Side chains at the interface of a minibinder and a transcriptional repressor

The surface this binder covers, on a transcriptional repressor from Acidithiobacillaceae, spans helices, strands and loops and mixes charged side chains with nonpolar ones. The binder has 66 residues and meets it with two helices.

Target sequence: MERATDNAAQTVEAERRVRAAGQRPTRARLQILQSLLDLGQPVSHSEIQEHIQVRWAESIDRVTLYRGLDWLVQHHLTHRITADDRVWRFSAINPEHPSHPHFHCLRCGQVLCLPESQLPAPKLPAEYRVEEIEVVVNGVCPHCQRQD

Starting binder: SEDERRLAQLRKEFGESLRHYRRLAAKGRLSEEDREDMAMLEGFMAFETEMMIEVRRRIRRARAQQ

Predicted starting complex, target first:
Amino acid sequence: MERATDNAAQTVEAERRVRAAGQRPTRARLQILQSLLDLGQPVSHSEIQEHIQVRWAESIDRVTLYRGLDWLVQHHLTHRITADDRVWRFSAINPEHPSHPHFHCLRCGQVLCLPESQLPAPKLPAEYRVEEIEVVVNGVCPHCQRQD
Amino acid sequence: SEDERRLAQLRKEFGESLRHYRRLAAKGRLSEEDREDMAMLEGFMAFETEMMIEVRRRIRRARAQQ
């Protein structure tokens, strides 16, 4: 029975990413990033807390969680997605597809990754460096459209 | 309803924030990190209170239409 290897690359990858950011991997940083890799879609803070509880039988308080998320965002390991319902959502940055648009439903708050969509290439003055492009498409999902 | 589920989640989060705040406030000496944590928890509680008021208002309106 070799099911442990299903998550081994994500565990190894989370630690590799944190160490590559030049910092000591704290338990909180690893658990948060690994949860985002496991879940594979934008998730709220409560979903991360629940995943940590389920996977490690541990709890993480909200202060420690947001401090870790802020660190991960600052070091380009995670991006924070604004949602219309005033609940932040987070997802791991995929180094092979590091940026892509997200769709936000203005009615229900659904967030959908659009990894095959092209990012815009804005024109910048000389000497300005692009560090990140974030594109959010606001609209109404098919489910909410049927409620109209 | 979605609003009722959201209210329950907000109540749970408010309770967690308040308990954490009280643990820090009960310490005899507060580090700089403790003070930063308490400020963050105050923000969480303020937001959760605002949202609970709004969600309760929506629930009352929905019930009055029945």

All structures and outcomes here are computed predictions, and none comes from an assay. Each variant is made from the baseline, the best design so far, and compared with it.

Q: Binder D37, in helix 2, rests against target V63 and forms a salt bridge with target R67. For predicted binding, is D37I an improvement or a regression?

A: A regression. The variant cannot be placed reliably on the target. Isoleucine could suit the valine, but losing the charge that pairs with R67 probably matters more.

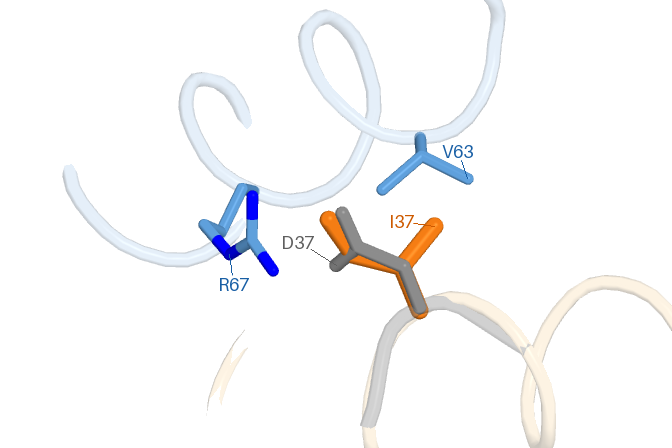
D37I overlaid on the baseline pose near target V63 and R67, with the old side chain gray, the new one orange and target residues blue. These views use one predicted model apiece and draw its polar contacts as dashes; the text follows the consensus of the predictions, so the two can differ.

Q: D37E lengthens the same binder acid beside target V63 and R67. Does it weaken the modelled interaction?

A: Yes, it weakens it, and no dependable pose emerges. Since the charge is retained, the site seems to need aspartate's shorter reach as well.

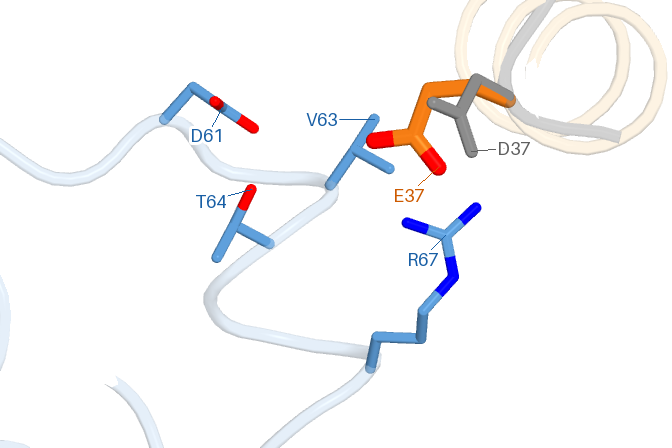
D37E overlaid on the baseline pose near target D61, V63, T64 and R67.

Q: Binder E2, in helix 1, has no lasting contact with the target. Is E2Y expected to improve, impair or maintain binding?

A: It likely improves it greatly, and E2Y joins the baseline. The tyrosine hydrogen-bonds to target D85 and lies against D85, C108 and G109. Binder R6 gains contacts with target V87 and the D85 backbone, while binder E13 loses its salt bridge to target R62. The ring and its hydroxyl plausibly anchor this end of the helix to the target's loops.

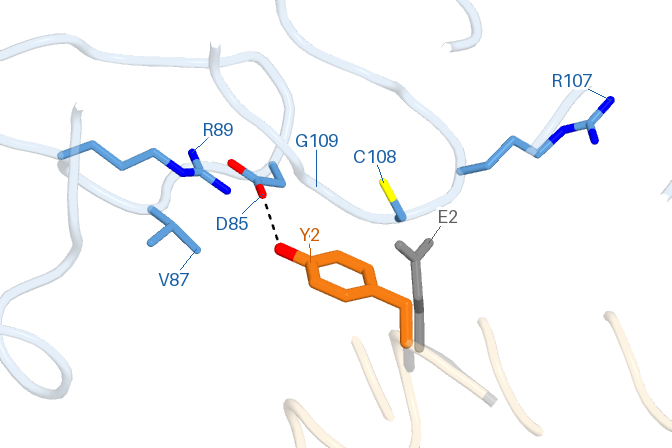
E2Y, with the old binder overlaid on the new pose, near target D85, V87, C108 and G109.

Q: Binder E36 and E50 form salt bridges with target R67 and R86 respectively, and binder F44 nestles against target R62, V63 and Y66. Is E36Q+F44L+E50R predicted to reinforce the interaction?

A: No, it likely undermines it severely, leaving no trustworthy pose. Lost acids, a lost ring and a positive charge near R86 could each contribute.

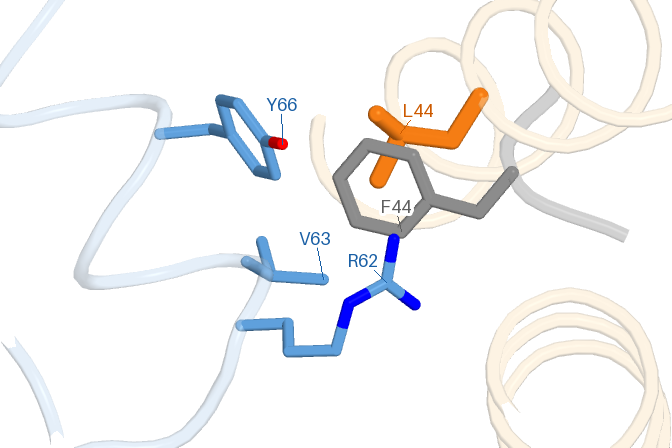
F44L with target R62, V63 and Y66.

Q: R6M+E13D+F44S alters binder R6, which touches target D85 and V87; E13, which hydrogen-bonds to target H45 and R62; and F44, beside target R62, V63 and Y66. Is this variant worth pursuing for binding?

A: No, it is predicted to bind far worse, and its placement is uncertain. Serine would leave much of the ring's space empty, but the changes cannot be judged separately here.

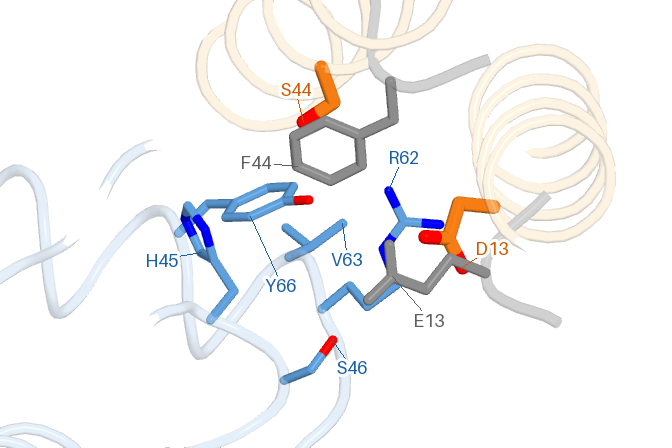
E13D and F44S with target H45, S46, R62, V63 and Y66.

Q: Binder E13 contacts target H45 and R62, binder L41 leans on target V63, and binder E50 pairs with target R86. In which direction does E13Q+L41I+E50W push predicted binding?

A: Steeply downward, with no reliable pose. Removing acids near the target's arginines may hurt, as may reshaping the contact with V63.

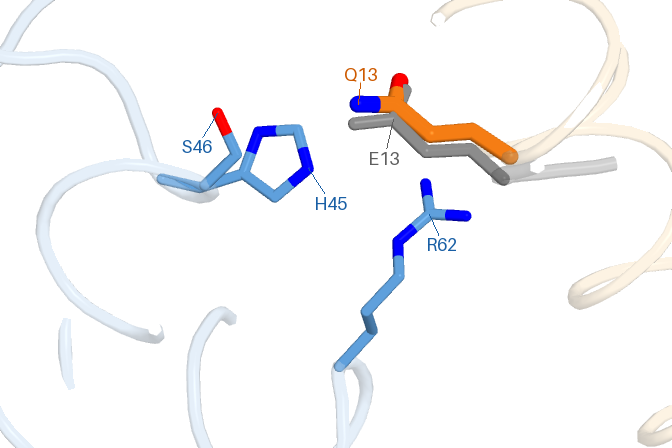
E13Q with target H45, S46 and R62.

Q: Binder E13 hydrogen-bonds to target H45 and lies against target R62, with a backbone hydrogen bond there too. In computed binding, is E13T alone an improvement or a regression?

A: A large regression. Threonine keeps only the backbone bond with R62. Being short, branched and neutral, it is probably a poor substitute for a carboxylate facing H45.

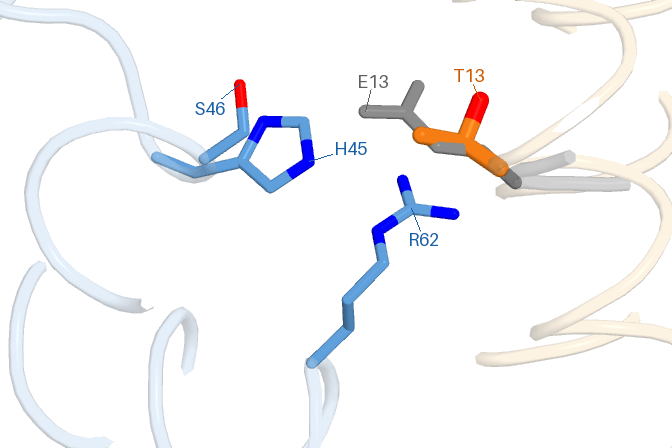
E13T with target H45, S46 and R62.

Q: Binder E48, in helix 2, forms a salt bridge with target R62. Does E48D weaken the interaction?

A: No, the modelled interaction tightens, and E48D is carried forward. Aspartate keeps the bridge, while binder E13 shifts its packing from target R62 to H45. The shorter acid may hold the arginine in a position that better suits its neighbors.

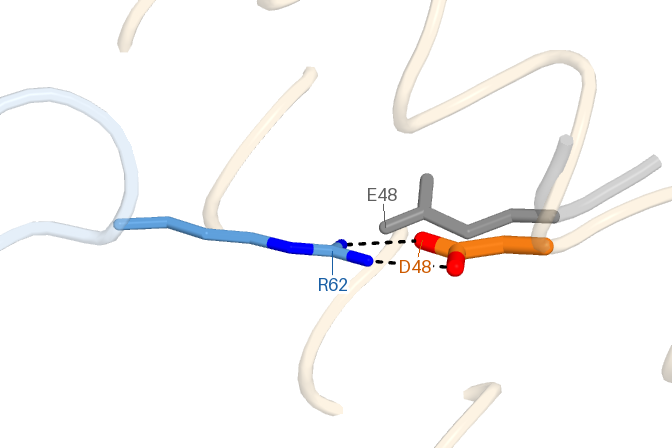
E48D with target R62.

Q: Binder R6 hydrogen-bonds to the backbone of target D85, F44 covers target R62, V63 and Y66, and D48 pairs with that same R62. Is R6A+F44M+D48N expected to improve, impair or maintain binding?

A: It likely impairs it badly, and no convincing pose remains. Losing both the ring and the negative charge around R62 is a plausible cause, though neither change is isolated.

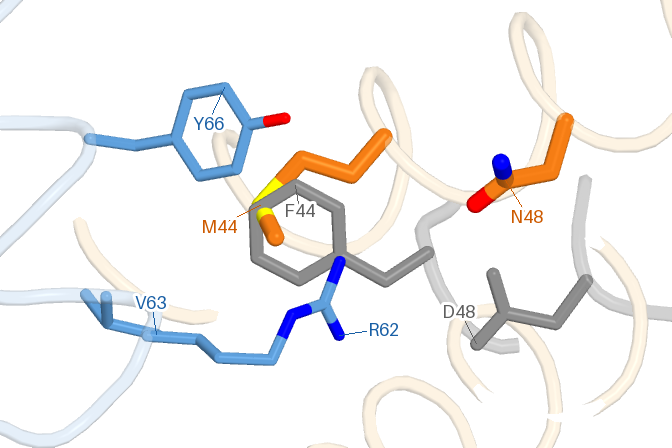
F44M and D48N with target R62, V63 and Y66.

Q: Binder D37 still touches target V63 and bridges to target R67. Is D37Q predicted to reinforce the interaction?

A: No, it likely undermines it heavily, and the new contacts are unresolved. Glutamine is both longer and neutral. Together with isoleucine and glutamate, it suggests that this site needs a side chain that is short and acidic.

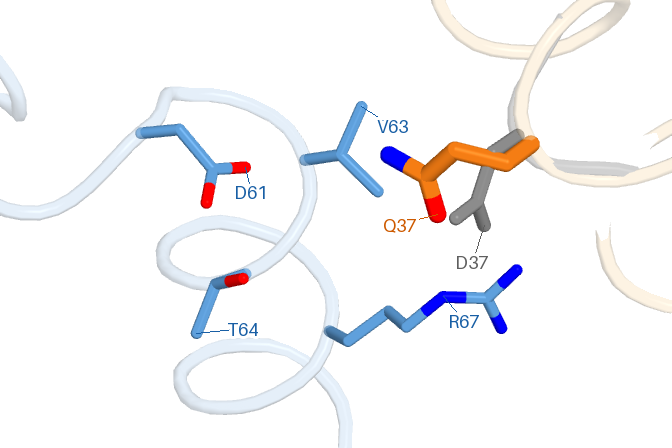
D37Q overlaid on the baseline pose near target D61, V63, T64 and R67.

Q: In the current baseline, binder E50 only grazes target R86. Is E50D worth pursuing?

A: Not for binding, which is predicted to be about the same, so the baseline keeps E50. Aspartate makes no persistent target contact, and apparently there is little to lose.

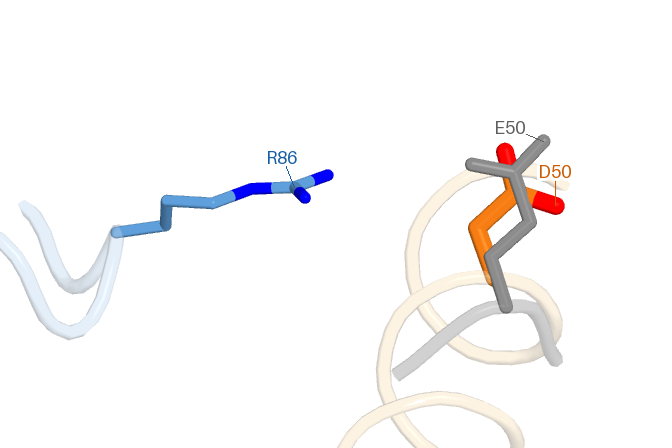
E50D with target R86.

Q: Binder R6 hydrogen-bonds to the target's D85 backbone and binder E13 to target H45, while binder F44 meets target R62, V63 and Y66. In which direction does R6H+E13R+F44V push computed binding?

A: Far downward, without a credible pose. Arginine at position 13 could repel target R62, and valine offers much less surface than phenylalanine, but their shares of the loss are unknown.

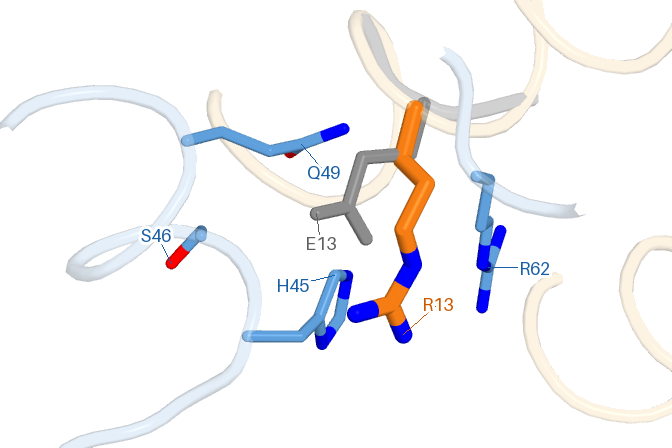
E13R overlaid on the baseline pose near target H45, S46, Q49 and R62.

Q: Binder E13 touches and hydrogen-bonds to target H45, binder F47 brushes target R86, and binder R58 has no regular target partner. For predicted binding, is E13D+F47H+R58K an improvement or a regression?

A: An improvement, and all three changes enter the baseline. D13 keeps the H45 hydrogen bond, H47 only skims R86, and K58 stays free of the target. Binder E16 gains hydrogen bonds to target Q49 and the R62 backbone, and binder R6 settles against target D85. A shorter acid may let helix 1 sit closer, but no single change can take the credit.

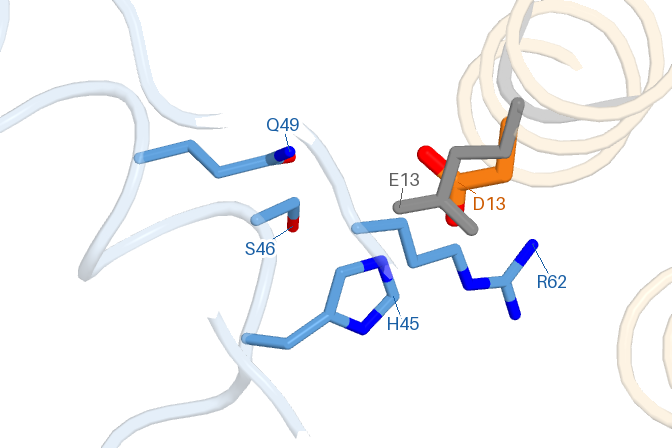
E13D with target H45, S46, Q49 and R62.

Q: F44E puts an acid where the binder's ring meets target R62, V63 and Y66. Does it weaken the modelled interaction?

A: Yes, drastically, and no pose can be trusted. Despite the nearby arginine, this patch appears to need broad nonpolar contact. That fits the large losses in every combination that replaces F44.

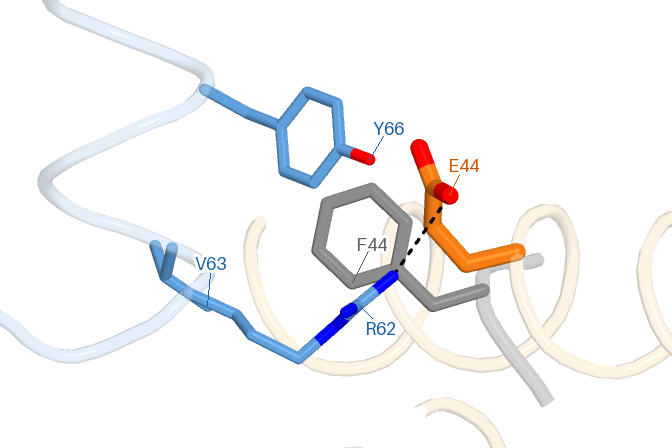
F44E with target R62, V63 and Y66.

Q: Binder R6 lies along target D85 and V87 and hydrogen-bonds to the D85 backbone. Is R6H expected to improve, impair or maintain binding?

A: It likely maintains it, and the baseline stands. Histidine keeps only the V87 contact, while binder Y2 gains packing against D85. The arginine's hydrogen bond seems dispensable.

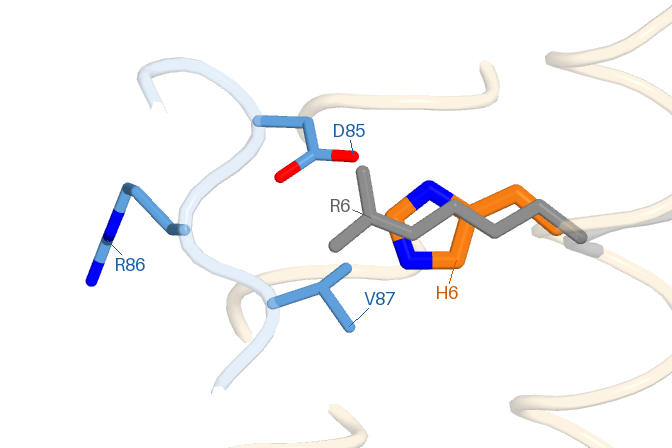
R6H with target D85, R86 and V87.

Q: R6V puts a small nonpolar side chain at that same binder position beside target D85 and V87. Is it predicted to reinforce the interaction?

A: No, it likely leaves it about as it is, so R6 stays. Valine still touches V87. Binder Y2 loses its hydrogen bond to D85 and binder E50 its bridge to target R86, and binder K58 comes near R86's like charge. In return, binder D3 pairs with R86 and binder H47 hydrogen-bonds to the D85 backbone. These shifts may roughly cancel.

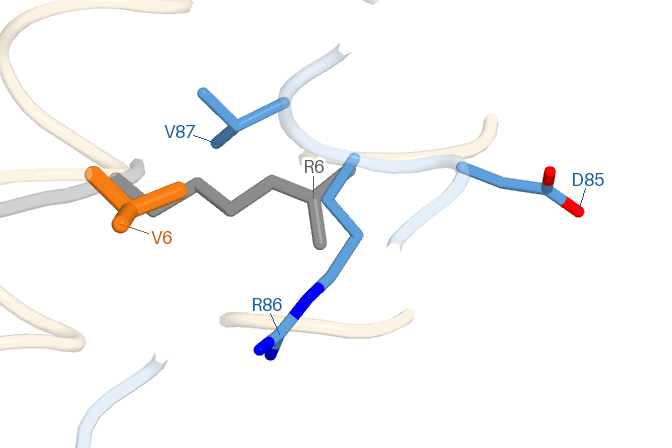
R6V with target D85, R86 and V87.

The best design overall carries E2Y+E13D+F47H+E48D+R58K. It is predicted to bind far better than the start, with a confidently modelled interface.

Final binder: SYDERRLAQLRKDFGESLRHYRRLAAKGRLSEEDREDMAMLEGFMAHDTEMMIEVRRKIRRARAQQ

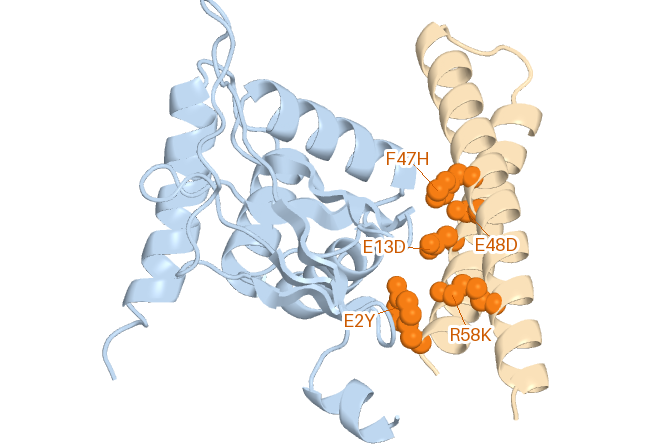
The whole final complex, with the target pale blue, the binder pale orange and side chains that differ from the start as orange spheres.

Against this target, the predictions favor a nonpolar center flanked by acids. Binder F44 covers target R62, V63 and Y66, with binder H20, M40 and L41 also gathered around V63. On either side, aspartate is preferred to glutamate: binder D37 for target R67, and binder D48 for target R62. In helix 1, the predictions favor tyrosine at position 2, against target D85, C108 and G109, and an acid at position 13 that hydrogen-bonds to target H45.

Binder position 6 tolerates histidine or valine, and position 50 tolerates aspartate. The changes the predictions argue against are replacing the ring at 44, lengthening or neutralizing the acid at 37, and giving up the acid at 13.